# Tuning a minibinder against PrtN

The target was the pyocin activator protein PrtN.

Target sequence: MNTAFLLMAKYNGTPIIPAQQVCDDFFPHLTLVKFLRKISDGQIPLPLVRIEASQKSAKGVHLQDLAEYLDARRSEAQREFQQMYG

Starting minibinder: MSKEEMKEKVLEEVKVESEALKDLLKSAFETTKKAKEPVGEYLQDLMDIMLNDKDLAEGLIPDEKLLKEVRKFFKENKDTIKKIIEKIKELE

A model of the two together, with the target as the first chain:
């Protein structure tokens, strides 16, 4: 099952997910303040995106970018497991 | 020291009288309970964002009108909030 497809089901087809929702769902150990700082610092490689070019539109995370991030975390965990037990 | 004891001591020693500042402090302690973040670090990061980083501030508060009010609040209370942060970091 494709990660992006599962995220689409979770977020009812919303392609840009509000940063607060991403933080609550996938980074519950971080405050929103810390989550956004880690994105800005490059520690969490999730680009923040506006729906419109306007400064007034809210910032979120594109569903495809989140899917790629989660897939990368899975791949790294599998590599670490193989190094420890392989 | 428990977080409740720390909160009470900070309110007393900094002589916080503003209800908005008391609400800020209460909110900071509640927010950091879930995330296991040091309260002082959280408040320092929040103040830095609200004073100096409008793009990140917009990420925290998408409502433009509310954001302007909150940023103004941090600007007007900068010195007191710094004292609160310093006291919290001393007690942590």
């Amino acid at each position: 099952m494709n990660t992006a497809f599962l995220l689409m089901a979770k977020y009812n087809g919303t392609p840009i997910i509000p940063a607060q929702q991403v933080c609550d769902d996938f980074f519950p150990h971080l405050t929103l303040v810390k989550f956004l700082r880690k994105i800005s610092d490059g520690q969490i490689p999730l680009p923040l995106v506006r729906i419109e070019a306007s400064q007034k539109s809210a910032k979120g995370v594109h569903l495809q970018d989140l899917a790629e991030y989660l897939d990368a975390r899975r791949s790294e965990a599998q590599r670490e497991f193989q190094q420890m037990y392989g | 020291m428990s977080k409740e004891e720390m909160k009470e001591k900070v309110l007393e020693e900094v002589k916080v009288e503003s209800e908005a500042l008391k609400d800020l402090l209460k909110s900071a302690f509640e927010t950091t309970k879930k995330a296991k973040e040091p309260v002082g670090e959280y408040l320092q990061d929040l103040m830095d964002i609200m004073l100096n980083d409008k793009d990140l501030a917009e990420g925290l508060i998408p409502d433009e009108k509310l954001l302007k009010e909150v940023r103004k609040f941090f600007k007007e209370n900068k010195d007191t909030i710094k004292k609160i942060i310093e006291k919290i970091k001393e007690l942590e």

All structures and binding effects here were computed rather than measured, so experiments could tell a different story.

## The loop and helices 3 and 4

Round 1 paired E37Y with I49M, which seemed to diminish predicted affinity. The binder's loop residue Glu37 had hydrogen-bonded to target Thr31 and rested against Thr31 and Lys34, while Ile49, in helix 3, had leaned on target Arg37. The double mutant had no reliable modelled pose, so neither change could be singled out. The starting design remained the running best.

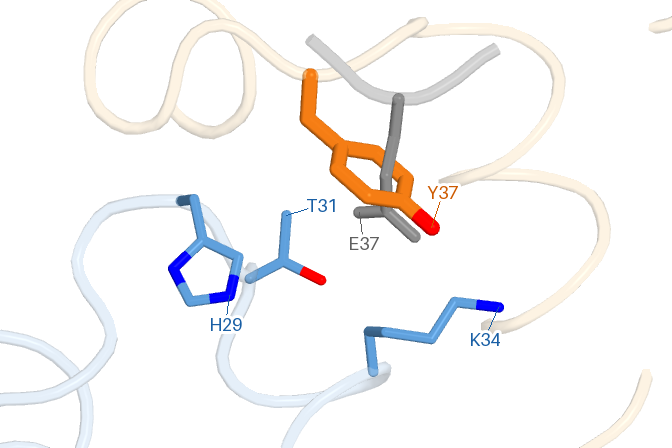
E37Y near target His29, Thr31 and Lys34, with the old side chain gray, the new one orange and target residues blue. Throughout, dashed lines are the polar contacts of just the one model drawn; a bond that most other predictions lack is treated as absent in the text.

The round 2 variant, E58Q in helix 4, was predicted to preserve affinity. Glutamine traded a salt bridge with target Arg50 for a hydrogen bond. Binder Asp55 and Asp48 picked up salt bridges to target Arg50 and Arg37, perhaps compensating, while Ala35 and Ile49 lost some packing. The mutation was not kept.

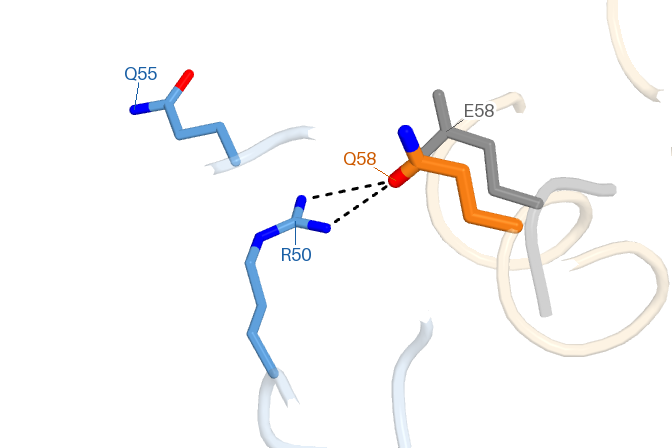
E58Q beside target Arg50 and Gln55.

Giving the binder A35Q in round 3 improved modelled binding. Alanine in this loop had touched target Leu30 and Thr31. The longer glutamine kept those contacts, reached His29 and hydrogen-bonded to the backbone of Pro28, plausibly pinning the two loops together. Elsewhere, binder Leu46 met target Val33, and Asp48 paired with target Arg37 as Ile49 let go of it. This became the running best.

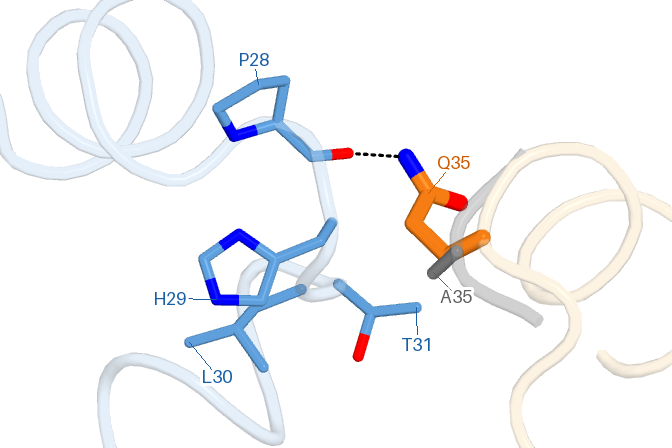
A35Q against target Pro28, His29, Leu30 and Thr31.

## Helix 4 around target Leu36 and Arg50

Round 4 looked at G59I, and the prediction was much stronger binding. With no side chain, the binder's glycine had only grazed target Leu32 and Leu36. Isoleucine nestled against target Leu36 and Lys59, probably burying greasy surface that glycine left uncovered. Binder Asp55 also engaged target Arg50 and Lys59, though Leu56 left target Ser40. G59I was carried forward.

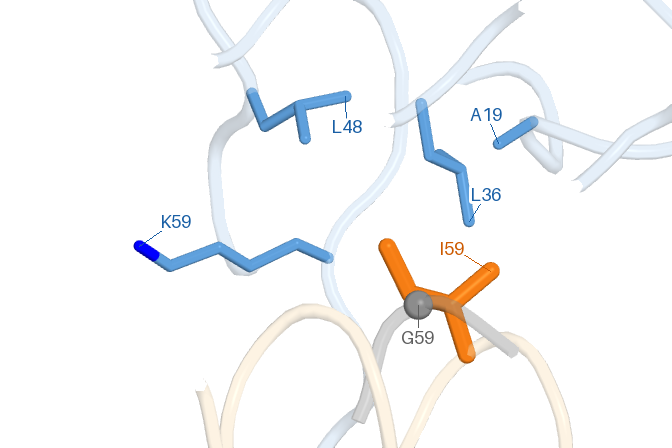
G59I among target Ala19, Leu36, Leu48 and Lys59.

The calculation for L60D, in round 5, suggested poorer binding. The binder's leucine had sat against target Leu32, Val33 and Leu36, which aspartate hardly reached. A short, charged side chain was likely a poor match for this oily patch, and leucine stayed.

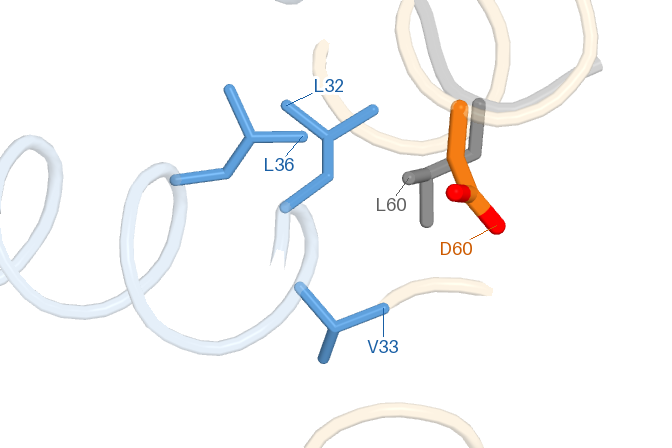
L60D facing target Leu32, Val33 and Leu36.

Round 6 combined E58Q with L60I and appeared to enhance predicted affinity. In place of glutamate's salt bridge, binder Gln58 hydrogen-bonded to target Arg50 and the backbones of Gln55 and Lys56, and lay against Ala58. Ile60 kept only Leu36 of leucine's partners. E58Q had been neutral in an earlier background and L60I was never tried alone, so the credit could not be divided. Both joined the running best.

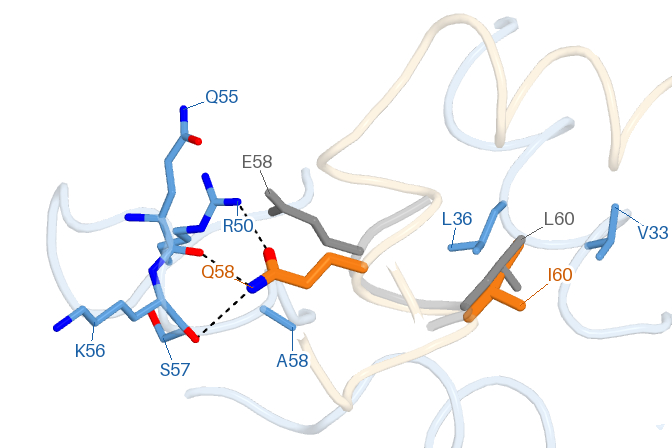
E58Q and L60I with target Val33, Leu36, Arg50 and the stretch from Gln55 to Ala58.

## The surface from target Thr31 to Leu36

Round 7's variant, Y42F in helix 3, was classed as affinity-preserving by the prediction. Phenylalanine covered target Thr31 and Val33 just as tyrosine had, suggesting that the hydroxyl added little. Tyrosine was retained.

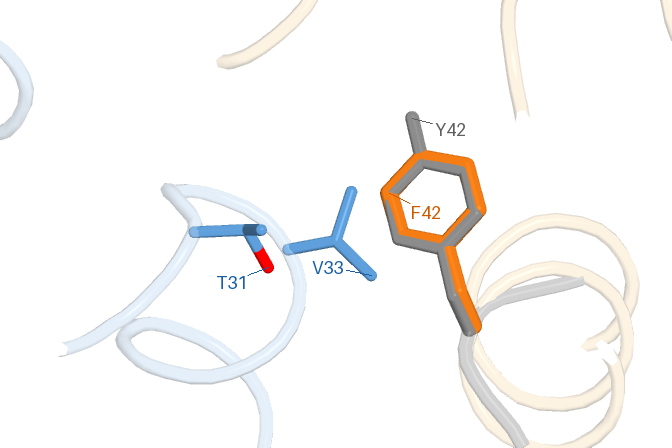
Y42F over target Thr31 and Val33.

Taking on I60Y in round 8 cost the binder a great deal of modelled affinity. Tyrosine lay on target Leu32 and Val33 but gave up isoleucine's contact with Leu36. Its ring may have been too bulky for the site, and the mutation was dropped.

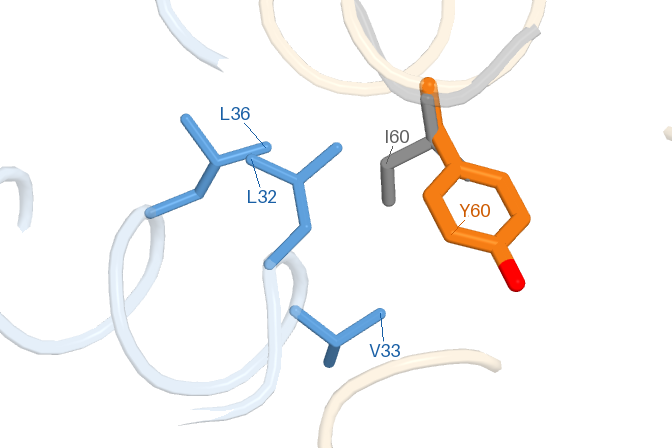
I60Y next to target Leu32, Val33 and Leu36.

Next came T32G, in helix 2, for round 9, with a forecast of reduced binding. The binder's threonine had only brushed target Thr31, and glycine made no lasting contact. Although Ile59 gained target Leu32, binder Gln35 lost its hold on target Pro28 and His29, and Glu37 its packing on Thr31. Glycine's flexibility may have unsettled the nearby binder loop, so threonine stayed.

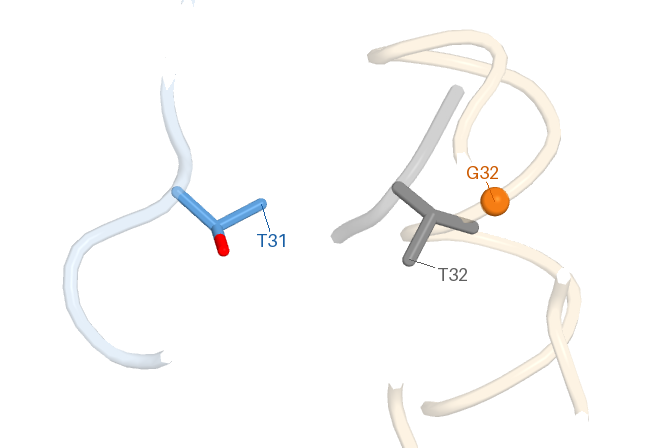
T32G opposite target Thr31.

Modelling I60F in round 10 pointed to much poorer binding. Phenylalanine touched target Leu32 and Val33 as well as isoleucine's partner Leu36, so the contacts alone did not explain the drop. Taken with tyrosine, it suggested that an aromatic ring fitted badly here. Ile60 remained.

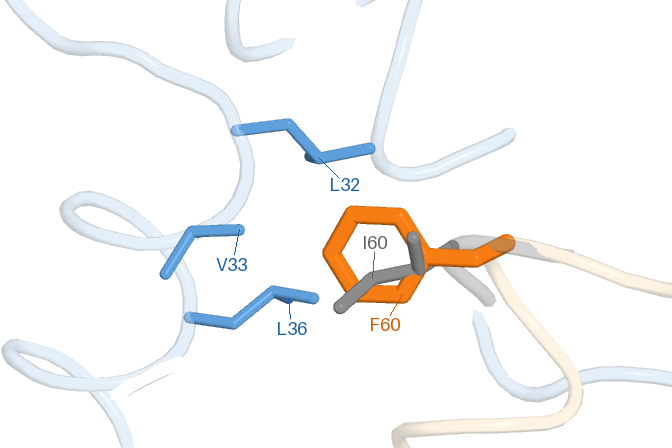
I60F against target Leu32, Val33 and Leu36.

## Helix 4 near target Leu48 and Lys59

In round 11, I59E seemed to diminish computed affinity sharply. In the running best, binder Ile59 touched target Leu36, Leu48 and Lys59. Glutamate lost Leu48, and binder Gln58 lost its bond to target Arg50. A new hydrogen bond to the backbone of target Lys59 apparently could not repay the cost of putting a charge among leucines. The mutation was discarded.

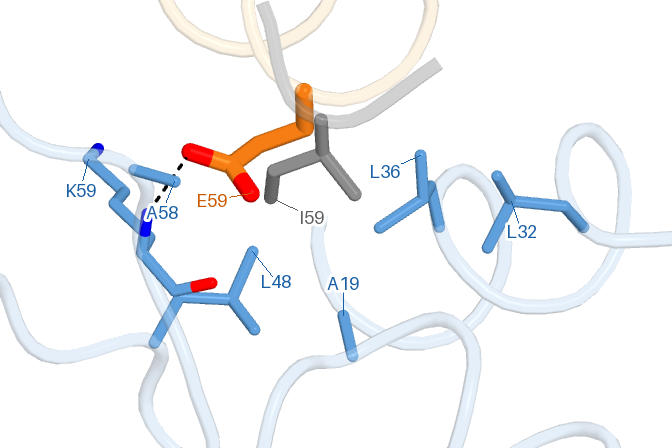
I59E surrounded by target Ala19, Leu32, Leu36, Leu48, Ala58 and Lys59.

Variant I59K, in round 12, was predicted to be strongly affinity-lowering. Isoleucine's snug contacts gave way to a complex with no dependable pose, leaving nothing to inspect. With both charges faring badly, the site's hydrophobic character was the likely reason, and isoleucine stayed.

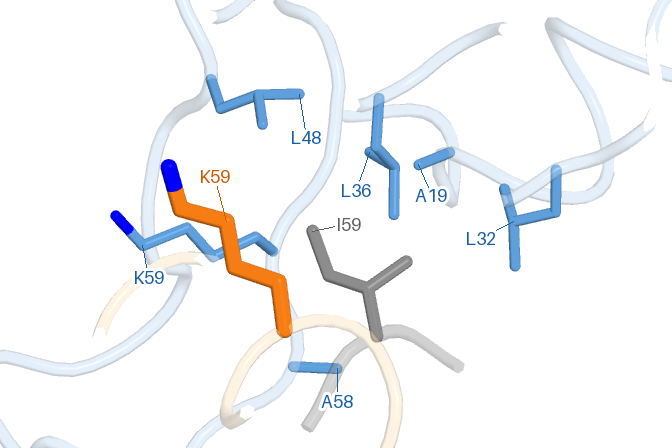
I59K with target Ala19, Leu32, Leu36, Leu48, Ala58 and Lys59.

## Polar contacts along the interface

Putting E37I into the binder's loop in round 13 brought a large predicted loss of binding. Isoleucine rested on target Leu30 and Thr31, but gave up glutamate's hydrogen bond to Thr31 and its contact with Lys34. Binder Gln35 also slipped off Thr31. The position appeared to need glutamate's reach and polar tip, consistent with round 1, and Glu37 was kept.

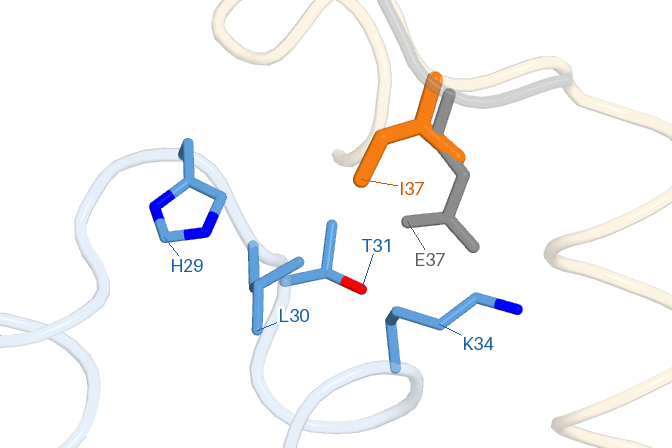
E37I beside target His29, Leu30, Thr31 and Lys34.

Round 14 examined D48Q in helix 3, and the predicted call was little effect on binding. Aspartate's salt bridge to target Arg37 dwindled to a glancing touch. It may have been dispensable because binder Asp45 also paired with that arginine. The running best stood.

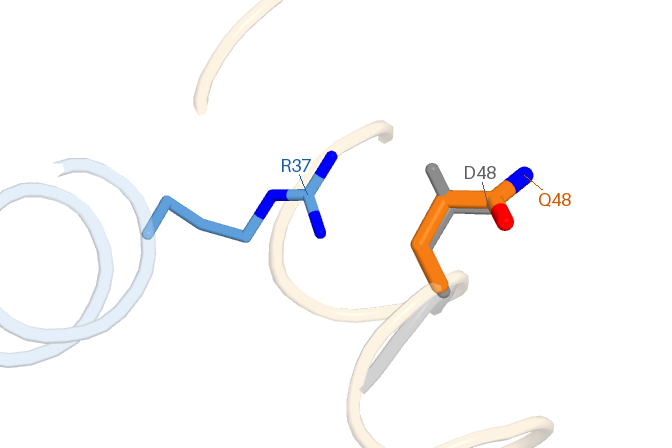
D48Q near target Arg37.

Evaluating I59Q in round 15 suggested far weaker modelled binding. Glutamine kept target Leu36 and Lys59 but, like glutamate, lost Leu48. Next door, binder Gln58 came away from target Arg50, Gln55 and Ala58. Even an uncharged polar group seemed unable to stand in for isoleucine, which was retained.

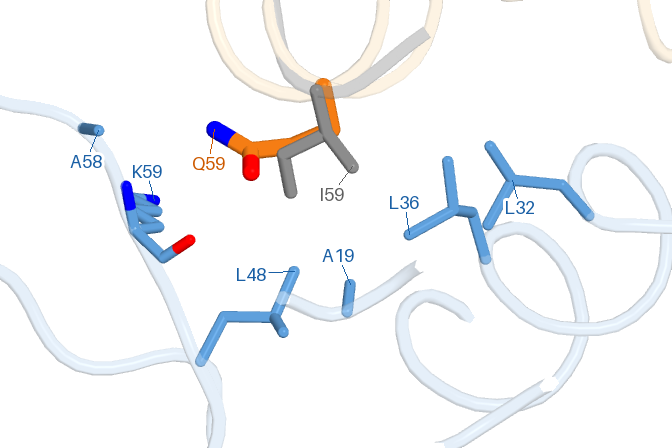
I59Q amid target Ala19, Leu32, Leu36, Leu48, Ala58 and Lys59.

Round 16 joined Y42H to D48E, which seemed to leave predicted affinity intact. Histidine held on to target Val33 but not Thr31, while glutamate maintained aspartate's salt bridge to target Arg37. Both helix 3 positions looked fairly tolerant, as in their single mutants. Neither mutation was adopted.

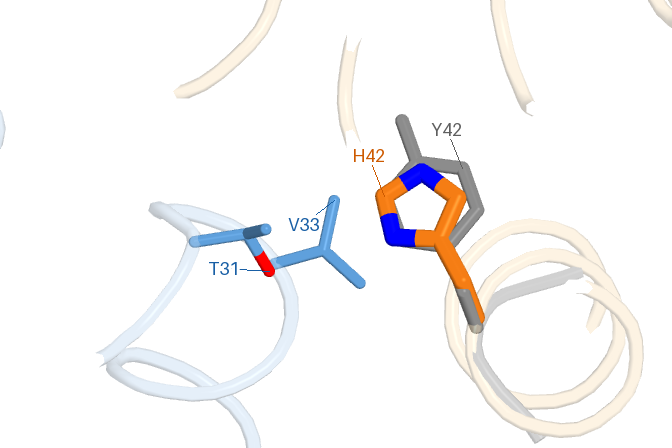
Y42H by target Thr31 and Val33.

The round 17 variant, K54E in helix 4, also came out as affinity-preserving in the model. The binder's lysine had scarcely reached target Gln55, and glutamate found no steady partner. Reversing a charge so far out on the rim presumably mattered little, and lysine stayed.

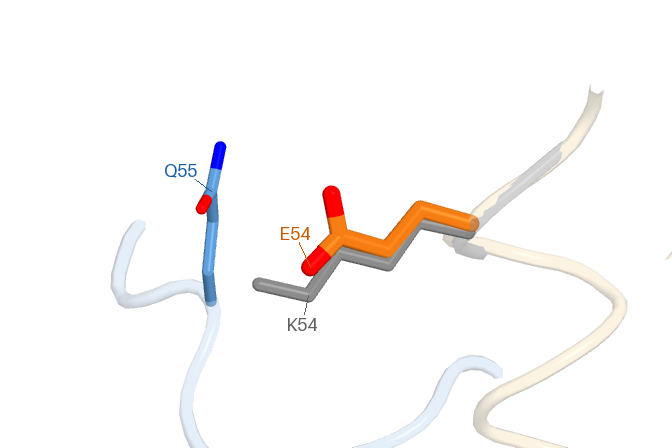
K54E near target Gln55.

Adding Q35K and Y42N together in round 18 weakened computed binding. Lysine kept glutamine's bond to the backbone of target Pro28 but lost His29. Asparagine swapped tyrosine's packing on target Thr31 and Val33 for a hydrogen bond to Thr31, whose backbone also bonded to binder Glu37. Lost packing may have outweighed the new bonds, but either mutation could have been responsible. Both were set aside.

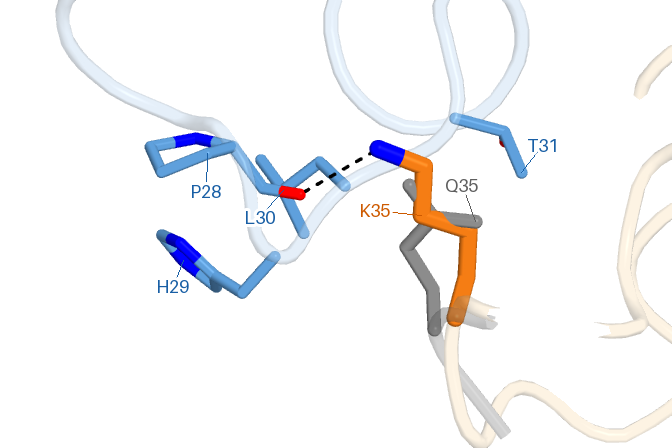
Q35K along target Pro28, His29, Leu30 and Thr31.

Round 19 turned to D55Y in helix 4, and the prediction was reduced binding. Aspartate had formed salt bridges with target Arg50 and Lys59, whereas tyrosine merely lay against them. Binder Gln58 also lost touch with target Lys56 and Ala58. This basic patch probably preferred a negative charge, and Asp55 stayed.

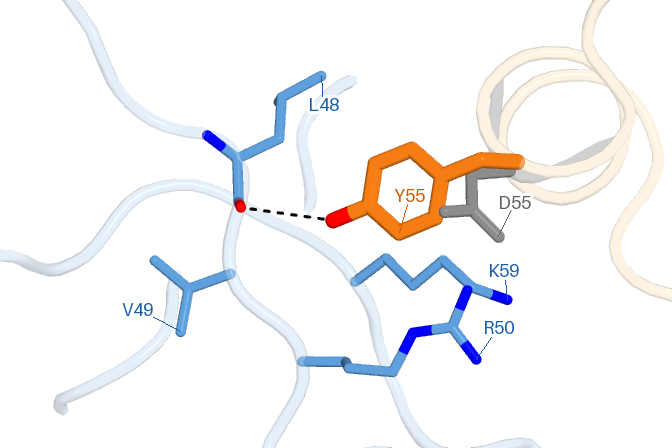
D55Y with target Leu48, Val49, Arg50 and Lys59.

## What PrtN wants from a binder

The best design overall came from round 6 and carried A35Q, E58Q, G59I and L60I. It was predicted to bind far better than the start, with a confidently modelled interface.

Final sequence: MSKEEMKEKVLEEVKVESEALKDLLKSAFETTKKQKEPVGEYLQDLMDIMLNDKDLAQIIIPDEKLLKEVRKFFKENKDTIKKIIEKIKELE

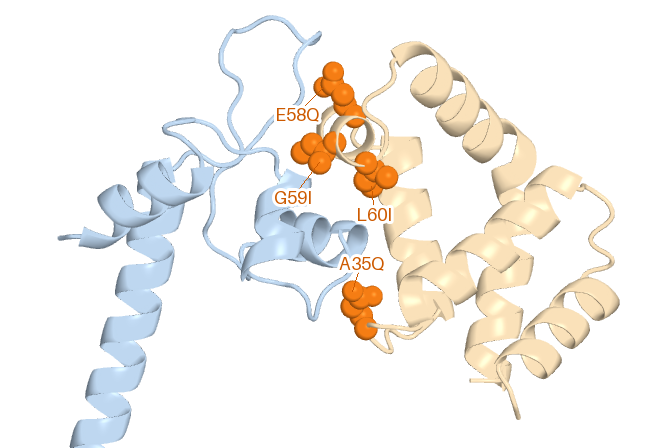
The final complex, with the target pale blue, the binder pale orange and side chains that differ from the start as orange spheres.

The predictions favored aliphatic side chains around target Leu36, supplied by binder Leu56, Ile59 and Ile60. Isoleucine at 59, which also reached target Leu48, gave the largest gain, and charged or polar replacements were very costly. Position 60 suited isoleucine or leucine, with aspartate and especially aromatic rings to be avoided.

Around that core, the models favored well-placed polar groups on the binder: Gln35 for the target backbone at Pro28, Glu37 for target Thr31, and Asp55 for target Arg50 and Lys59. Gln58, bonding to target Arg50 and the nearby loop, was favored when introduced alongside Ile60. Binder Glu41 and Asp45 paired with target Lys34, and Asp45 with Arg37 too, though neither was varied.

Binder position 42 accepted each ring tried against target Val33, and positions 48 and 54 had room for change. The predictions argued against glycine at binder position 32, and against trading the acids at 37 and 55 for hydrophobic bulk.